# Shaping a minibinder for a plant prenyltransferase alpha subunit

The target is a protein prenyltransferase alpha subunit from a flowering plant (Mesangiospermae), or possibly one domain of it. The site considered here is a mostly helical surface near the C-terminal end of the sequence, where nonpolar and charged side chains lie close together.

Target sequence: MMRENTCTEEKAMDLLNQLEFILESDPLIDEVGFIHPSQFVTLSEEVDGSYTLSEHGNSNHEMFDVNALEQKNTKFWNRDHKLGISTQVLLPLFGAAKDSFGAAIRQYKTFTSLSGKPEGQDISCCSSPCVSLESEVMKHSRSLLLLSCDFGTAWNSRKLIVSRKQQLSLFINELLLSELVLSYSPKSEQAWTHRRWVIKMIAGKCSTLEDIIAKESELVEKIAEVYFQLRH

Starting minibinder, 81 residues: MRISEKFKENFKLYIMFVLKQFASPESEEIRRILEEAVAKGEAEDIQSALDDIAKKFTSENSQMAALLLKNLLRRAVKRAQ

In silico complex, binder last:
């Protein structure tokens, strides 16, 4: 009973860890797809004329490491800066991301409450414990937003951290994240609202209007092309 | 320049996404003006409508939407040539 629930939670956390490892290993991911499990087998096959060990039909699950490794890869696919996520794992993955984000934001808020007056204080220190808690919030909110684009608390937590740090590189990361989410969820009101806020913050700092117009034109064209392909 | 049906479909999508990003109280009227211009079937009518919008609607979001759609129109016309 309790062991069964713990086992289920550990499996969901393993899925989240795999997703987050991919996201950290390839920061240039520019497309996310949600793929039926049967299509993963097609994507992972090699065409080298080998008799493919899949002919052995070893469903007995023993020590056949090759098949076990291939089955582990049937949940995520990452190549050429594209990320594929099996539709089979979306619910447990979402649950793990939501729980991890919830824990991270609670710890962050508790720490910032205990360490000072965040509302009226000019926090210039950015000590090591604060950076670690911020990193956890940013990591898990990213995973959650890829799976649930209108999770407003996650967008707002990112806005809080990014606006406190005021670093251009962090604003650029928010542009990239919102661009990725909007590429497959272009009707997300929360993602567009967050992106508009980021553009406003950048426009007042270092970017020229021409650069902003160019980036937004490319995003709009990409989204429109996806919509056109889905209808034809 | 006469615009194709594909051009019209794409440009209507551009209007929808841009006005969602740069929403203002004026967005519904702007959308209506632009869709009417697209329906006329000439790229020059769309350009004229965008110039009129930039002159008539002075909010920051309306100005940004007009600039972005002008750039999207220029890029789309270039591809069609």
């Amino acid at each position: 009973m309790m062991r069964e629930n713990t086992c289920t939670e550990e499996k969901a956390m393993d899925l989240l860890n795999q997703l987050e490892f991919i996201l950290e290993s390839d920061p240039l991911i520019d497309e996310v797809g949600f793929i039926h499990p049967s299509q993963f087998v097609t994507l992972s096959e090699e065409v080298d004329g080998s008799y493919t060990l899949s002919e052995h039909g070893n469903s007995n699950h023993e020590m056949f490491d090759v098949n076990a490794l291939e089955q582990k890869n049937t949940k995520f696919w990452n190549r050429d800066h594209k990320l594929g996520i099996s539709t089979q794992v979306l619910l447990p993955l979402f649950g793990a991301a939501k729980d991890s984000f919830g824990a991270a934001i609670r710890q962050y808020k508790t720490f910032t409450s205990l360490s000072g007056k965040p509302e009226g204080q000019d926090i210039s220190c950015c000590s090591s414990p604060c950076v670690s808690l911020e990193s956890e919030v940013m990591k898990h909110s990213r995973s959650l937003l890829l799976l649930s684009c209108d999770f407003g608390t996650a967008w707002n937590s990112r806005k809080l951290i990014v606006s406190r740090k005021q670093q251009l590189s962090l604003f650029i990361n928010e542009l990239l994240l919102s661009e990725l989410v909007l590429s497959y969820s272009p009707k997300s009101e929360q993602a567009w609202t967050h992106r508009r806020w980021v553009i406003k913050m950048i426009a007042g700092k270092c970017s020229t209007l021409e650069d902003i117009i160019a980036k937004e034109s490319e995003l709009v064209e990409k989204i429109a092309e996806v919509y056109f392909q889905l209808r034809h | 320049m006469r615009i194709s049906e594909k051009f019209k479909e794409n440009f209507k999508l551009y209007i929808m996404f841009v006005l969602k990003q740069f929403a203002s109280p004026e967005s519904e009227e702007i959308r209506r003006i632009l869709e009417e211009a697209v329906a006329k079937g000439e790229a020059e009518d769309i350009q004229s409508a965008l110039d009129d919008i930039a002159k008539k609607f002075t909010s920051e979001n309306s100005q940004m939407a007009a600039l972005l759609l002008k750039n999207l129109l220029r890029r789309a016309v270039k591809r069609a040539q």

All structures and binding outcomes here are predicted, not measured. Each candidate is made from the best design so far, called the reference, and compared with it. Changes always refer to binder residues. The first reference is the starting design, which has no reliable predicted position on the target.

## 1. Y14->L/L68->D

In terms of predicted binding, Y14->L/L68->D is a step backward from the reference. Helix 1 loses an aromatic ring, and helix 4 trades a nonpolar side chain for a negative charge. Neither design can be placed on the target with confidence, so no particular contact explains the decline. Both changes are dropped.

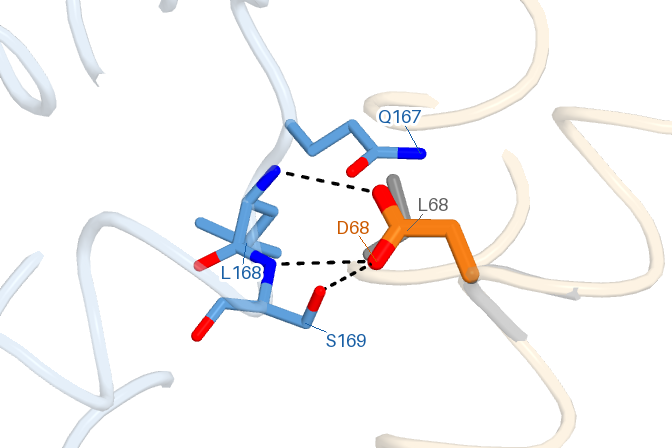
L68->D near target Q167, L168 and S169, with the old binder laid onto the new pose, the old side chain in gray, the new one in orange and target residues in blue. Each close-up shows one of several predicted models, with close polar atoms joined by dashes; the text counts only contacts that most of the models share.

## 2. F17->N/L67->W

The F17->N/L67->W candidate, set against the reference, is a weaker predicted binder. A small polar amide replaces a phenyl ring in helix 1, while helix 4 gains a bulky indole. The binding geometry remains uncertain and offers no explanation. The reference stands.

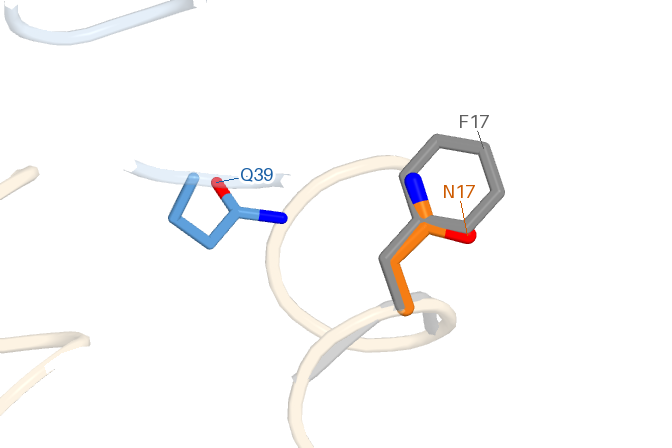
F17->N near target Q39, with the old binder superimposed on the new pose.

## 3. L72->W/R79->K

The L72->W/R79->K candidate is computed to bind less strongly than the reference. Both changes lie in helix 4, one enlarging a nonpolar side chain and the other keeping a positive charge but offering fewer hydrogen bond donors. Without a dependable pose their effects cannot be traced, and neither is kept.

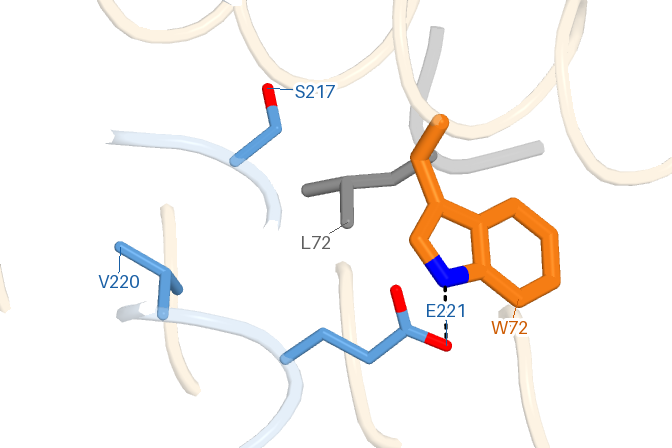
L72->W beside target S217, V220 and E221.

## 4. Q21->Y/L68->K/L72->R

Q21->Y/L68->K/L72->R is expected to make the binder inferior to the reference. Helix 1 gains an aromatic ring, and two leucines of helix 4 become positively charged residues. Losing nonpolar surface may be costly, but there are no trustworthy contacts to confirm this. The candidate is set aside.

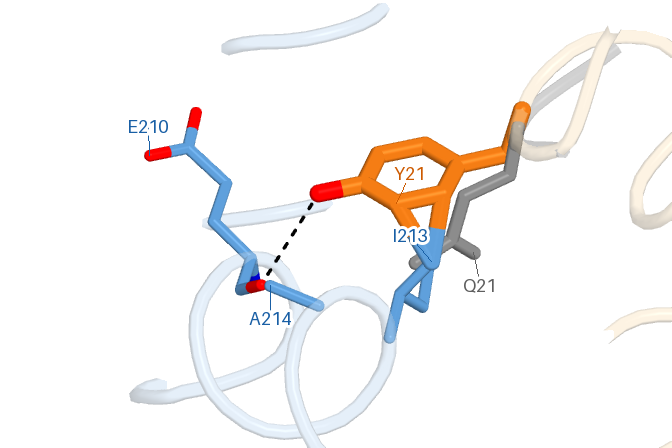
Q21->Y near target E210, I213 and A214, with the old binder laid onto the new pose.

## 5. F22->M/L67->Y/L72->I

For modelled binding, F22->M/L67->Y/L72->I is a setback relative to the reference. A loop phenylalanine becomes a flexible methionine, and helix 4 receives a tyrosine and a beta-branched isoleucine. The binder still finds no definite position, leaving the cause open and the reference unchanged.

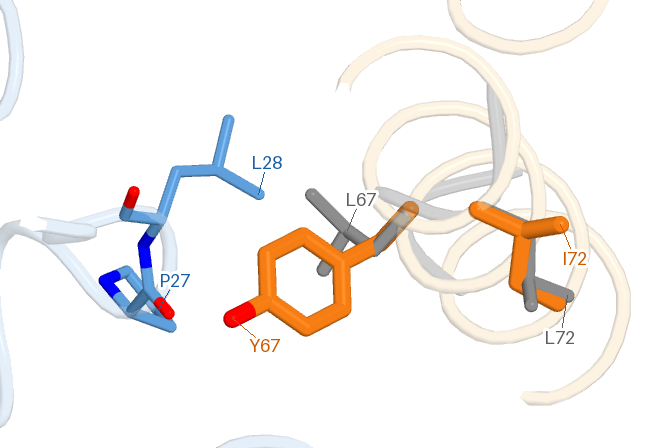
L67->Y/L72->I near target P27 and L28, with the old binder overlaid on the new pose.

## 6. K6->F/F17->P

Set against the reference, K6->F/F17->P gives a weaker binder in the prediction. Both changes fall in helix 1. Proline lacks the backbone amide hydrogen that helical bonding uses, so it may distort this helix, although that inference rests on chemistry alone, with no settled pose to support it. Neither change is retained.

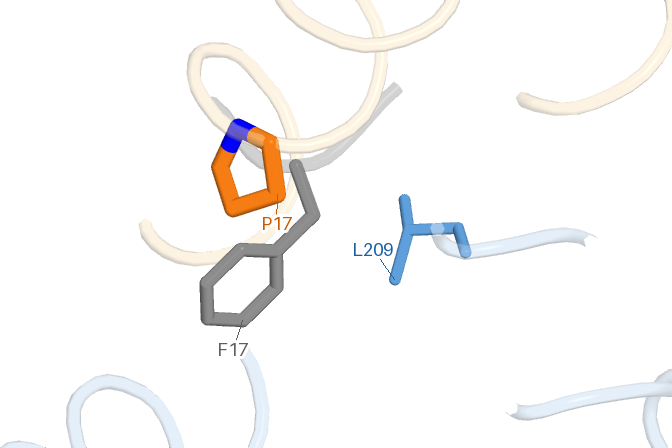
F17->P near target L209, with the old binder laid onto the new pose.

## 7. V18->S/Q21->H/L72->Y

The V18->S/Q21->H/L72->Y candidate is predicted to bind less strongly than the reference. It puts a small hydroxyl side chain and an imidazole on helix 1, and a phenol ring on helix 4. Its placement is too uncertain to show which matters, and the starting design stays.

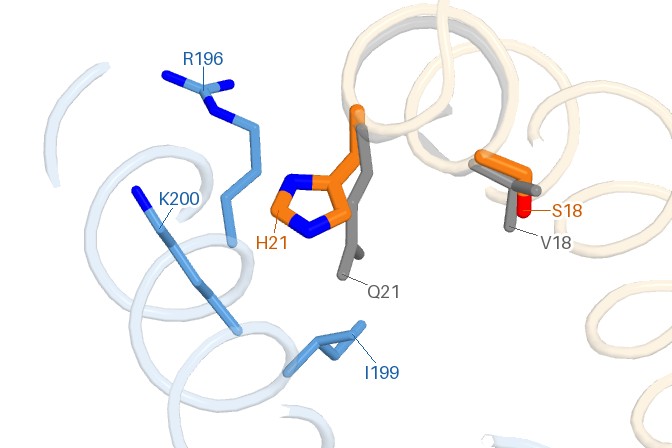
V18->S/Q21->H near target R196, I199 and K200, with the old binder superimposed on the new pose.

## 8. Q21->A/L72->V/R75->G

Q21->A/L72->V/R75->G leaves the binder inferior to the reference in computed binding. Side chains shrink in helices 1 and 4, and glycine and valine generally suit a helix less well than the residues they replace. Lost surface or a looser helix could be responsible, but no reliable contacts are available. The changes are discarded.

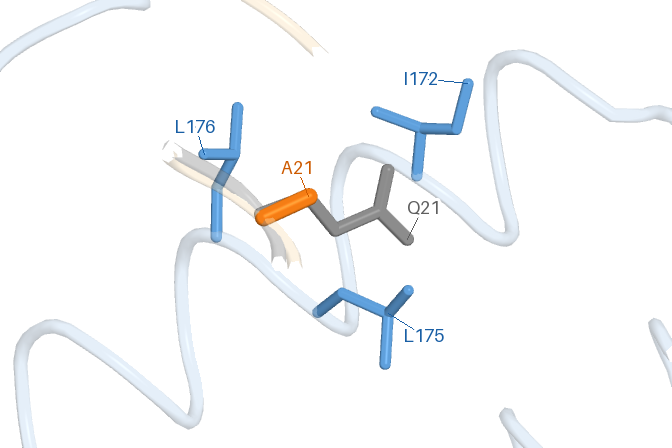
Q21->A near target I172, L175 and L176, with the old binder overlaid on the new pose.

## 9. L68->V/N71->L/L72->A

In terms of predicted binding, L68->V/N71->L/L72->A is a step down from the reference. Along helix 4, two leucines are shortened and a polar amide becomes nonpolar. The complex remains poorly defined, so the result has no structural explanation, and the reference holds.

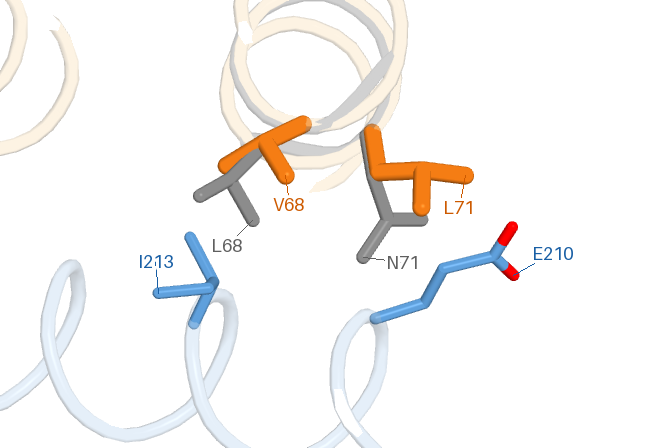
L68->V/N71->L near target E210 and I213, with the old binder laid onto the new pose.

## 10. L13->V/K20->M

The L13->V/K20->M candidate, set against the reference, is a far stronger predicted binder. It takes up a well-defined position with helix 1 against the target. Binder V13 rests on target A224 and Y227, while M20, two turns along the same face, lies against target K187 and W192.

Methionine keeps much of lysine's reach without its charge, so it plausibly covers the W192 ring while avoiding repulsion from K187. The compact valine may also fit beside A224 more easily than leucine. Because the changes arrive together, neither can take the credit alone. Both pass into the new reference.

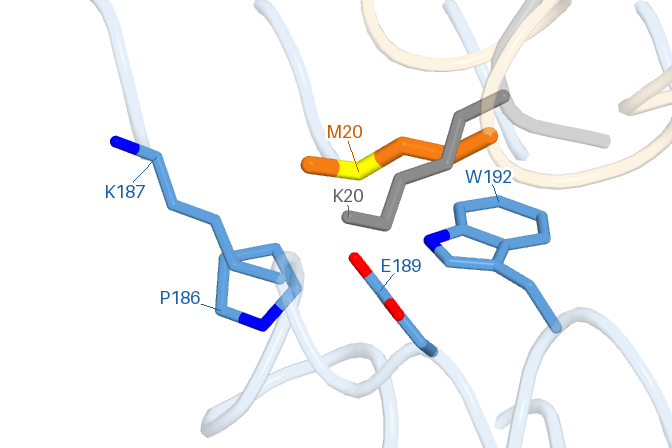
K20->M beside target P186, K187, E189 and W192.

## 11. K6->L/V13->T/L67->Y

The K6->L/V13->T/L67->Y candidate is modelled to bind less strongly than the reference. Binder L6 settles against target F228, which lysine only grazes, and Y67 reaches target I213 as well as L209. However, T13 keeps only target A224, losing valine's contact with Y227.

Threonine resembles valine in shape but substitutes a hydroxyl for a methyl group, which may suit this largely nonpolar patch poorly. The cause is not isolated, but added contacts clearly do not guarantee a better prediction. The reference is kept.

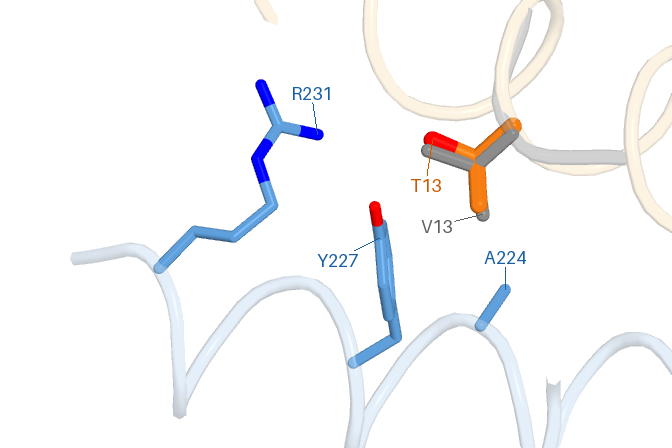
V13->T beside target A224, Y227 and R231.

## 12. L68->N/N71->S

L68->N/N71->S is expected to make the binder far inferior to the reference. In the reference, binder L68 sits against target I213, E216 and S217, while N71 touches I213 and forms a hydrogen bond with S217. The candidate no longer has a dependable pose.

Asparagine probably cannot replace leucine's nonpolar packing, and serine may be too short to reproduce the hydrogen bond. This part of helix 4 appears to anchor the binder, and both original residues stay.

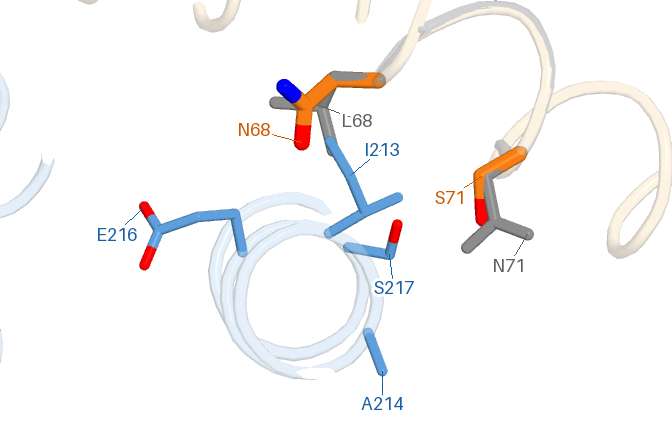
L68->N/N71->S near target I213, A214, E216 and S217, with the candidate laid onto the reference pose.

## 13. M20->F/R79->K

For predicted binding, M20->F/R79->K is a large step backward from the reference. Binder F20 contacts target K187 and W192, as methionine does. On helix 4, R79 forms a salt bridge with target E221, whereas K79 makes no lasting contact.

The lost bridge is the visible difference, suggesting that arginine's reach and broad guanidinium group matter beyond charge alone. A poor fit of the rigid phenyl ring could also contribute. Neither change goes forward.

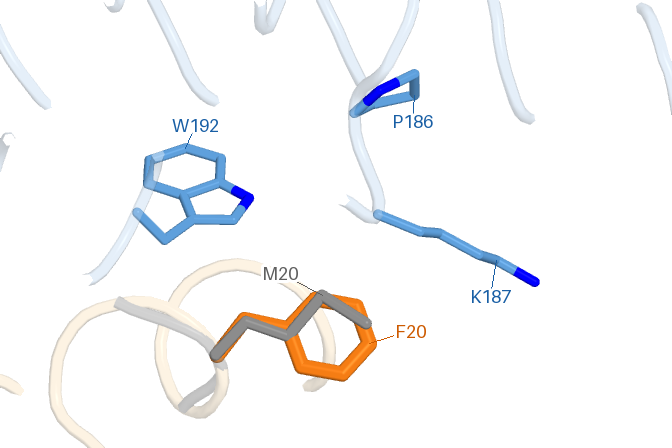
M20->F beside target P186, K187 and W192.

## 14. Q21->L/N61->D/K78->E

Set against the reference, Q21->L/N61->D/K78->E gives a stronger binder in the model. Binder Q21 touches target W192, with a hydrogen bond to E216 and a backbone hydrogen bond to R196. L21 gives up those bonds but nestles among W192, R195, R196, I199 and E216. On helix 4, N61 only brushes target R196, whereas D61 lies against it and forms salt bridges with R196 and K200. Position 78 has no persistent target contact before or after. Elsewhere, binder F17 gains contact with target A224.

Broader packing and complementary charge are both plausible sources of the gain, though their shares are unknown. All three changes enter the new reference.

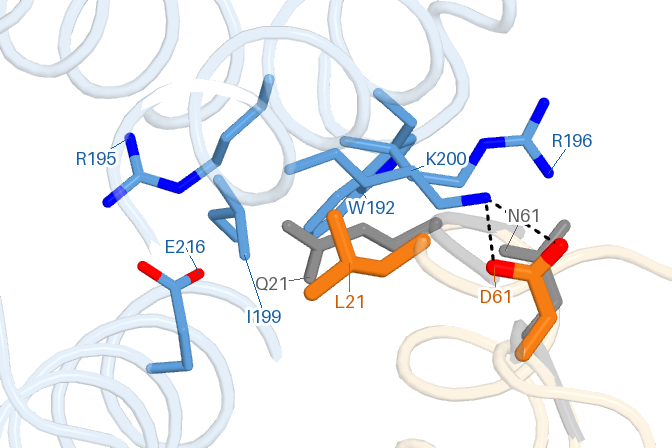
Q21->L/N61->D beside target W192, R195, R196, I199, K200 and E216.

## 15. E60->L/L72->Y

The E60->L/L72->Y candidate is computed to bind less strongly than the reference. On helix 4, L60 leans on target K200, which glutamate hardly reaches, but cannot complement its charge. Y72 retains target E221 while losing leucine's contacts with S217 and V220.

The effects spread. Binder M20 and L21 gain backbone hydrogen bonds to target R196, and L67 reaches target I213, but V13, Y14 and V18 lose target Y227, A224 and V220, respectively. The larger tyrosine may shift the binder and loosen part of helix 1. The reference stands.

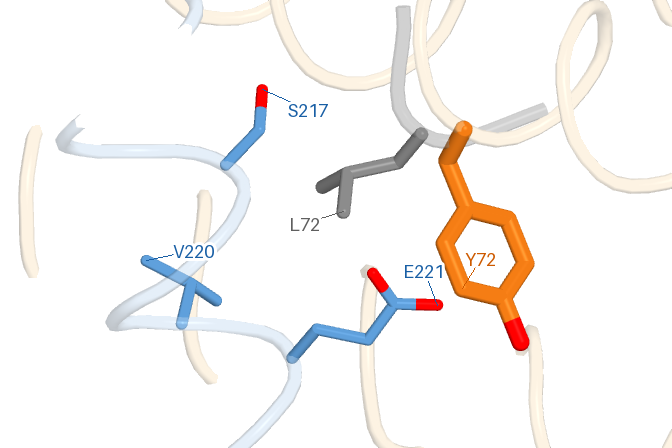
L72->Y beside target S217, V220 and E221.

## 16. F17->L/F22->M/M64->R

F17->L/F22->M/M64->R is predicted to make the binder far inferior to the reference. In the reference, binder F17 fits among target P186, W192, I223, A224 and Y227, loop residue F22 rests on target R196, and M64 meets target L209. The candidate cannot be placed with confidence.

Leucine may underfill the space around F17, methionine lacks a flat ring to lay against R196, and arginine brings charge to a nonpolar contact. Any of these could contribute, and all three changes are dropped.

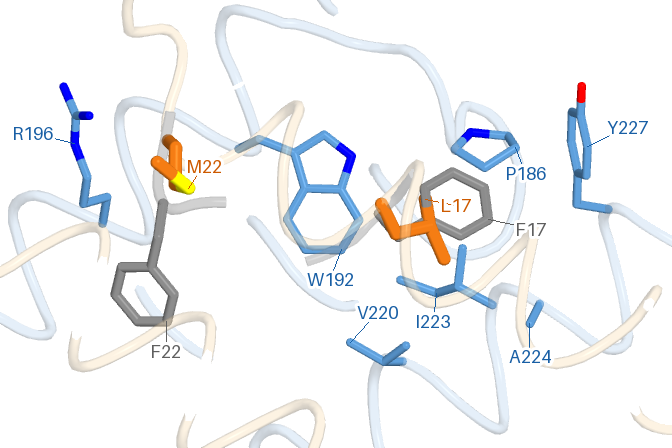
F17->L/F22->M near target P186, W192, R196, I223, A224 and Y227, with the candidate laid onto the reference pose.

## 17. M20->L/M64->L

In terms of predicted binding, M20->L/M64->L is neither a clear gain nor a clear loss relative to the reference. Binder M20 spans target K187, E189 and W192, while L20 keeps only W192. M64 rests against target L209, whereas L64 merely skims L209 and K200.

In possible compensation, binder E60 gains a salt bridge with target K200, and L67 reaches target I213. The paired leucines seem tolerated, but without an advantage they are not adopted.

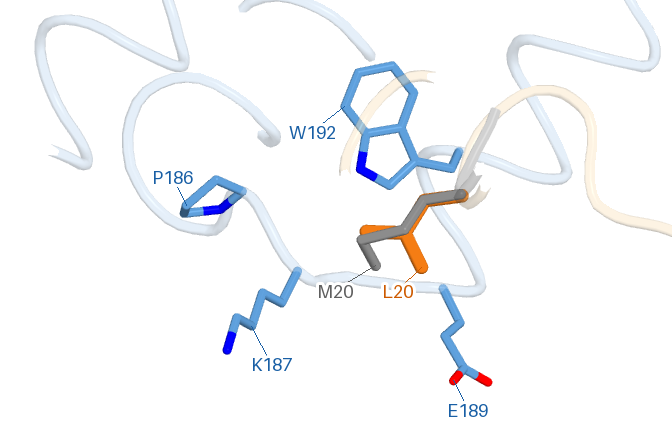
M20->L beside target P186, K187, E189 and W192.

## 18. M16->Y/L21->Y/I33->E

The M16->Y/L21->Y/I33->E candidate, set against the reference, is a roughly equivalent predicted binder. Binder Y16 keeps methionine's contact with target K187 but loses Y227. Y21 retains leucine's target neighbors except I199, adding a hydrogen bond to E216 and a backbone hydrogen bond to R196. Position 33, in helix 2, makes no sustained target contact in either form.

Meanwhile, binder Y14 loses target V220, and D61 loses its salt bridge to target R196. The gains and losses may cancel, and the reference is unchanged.

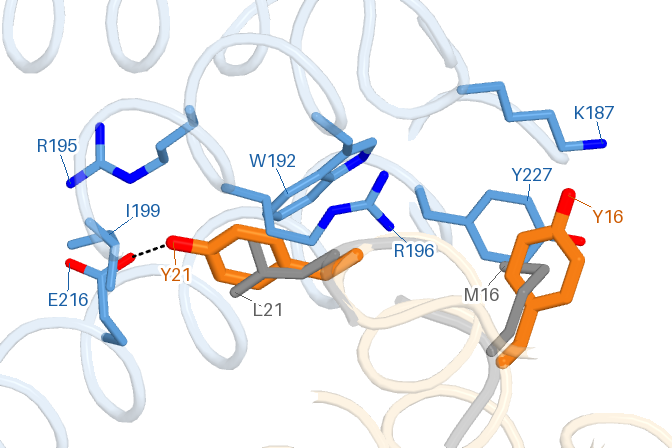
M16->Y/L21->Y beside target K187, W192, R195, R196, I199, E216 and Y227.

## The final design and what the target favors

The best design is candidate 14, which carries L13->V/K20->M/Q21->L/N61->D/K78->E. It has a confidently modelled interface and is predicted to bind far better than the start.

Final sequence: MRISEKFKENFKVYIMFVLMLFASPESEEIRRILEEAVAKGEAEDIQSALDDIAKKFTSEDSQMAALLLKNLLRRAVERAQ

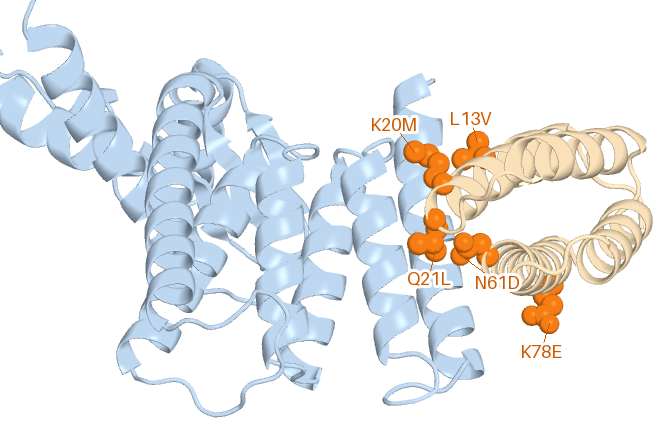
The whole final complex, with the target in pale blue, the binder in pale orange and side chains that differ from the start as orange spheres.

The predictions favor a largely nonpolar face on binder helix 1. Aromatic F17 sits at its center, with V13, Y14, M16 and V18 covering target V220, A224 and Y227. Near target W192, position 20 suits an uncharged, flexible side chain such as methionine or leucine, and position 21 accommodates leucine or tyrosine. Loop residue F22 adds a ring against target R196.

On helix 4, they favor nonpolar packing flanked by complementary charges. Binder M64, L67, L68 and L72 cover the target surface from L209 to E221, with N71 hydrogen bonding to target S217. At one end, acidic D61 pairs with target R196 and K200. At the other, R75 and R79 pair with target E221.

The predictions disfavor combinations that put polar residues at binder positions 13 or 68, strip the rings from 17 and 22 while charging 64, enlarge 72 to an aromatic, or join phenylalanine at 20 with lysine at 79. Since every candidate carries several changes, each preference at a single position remains an inference.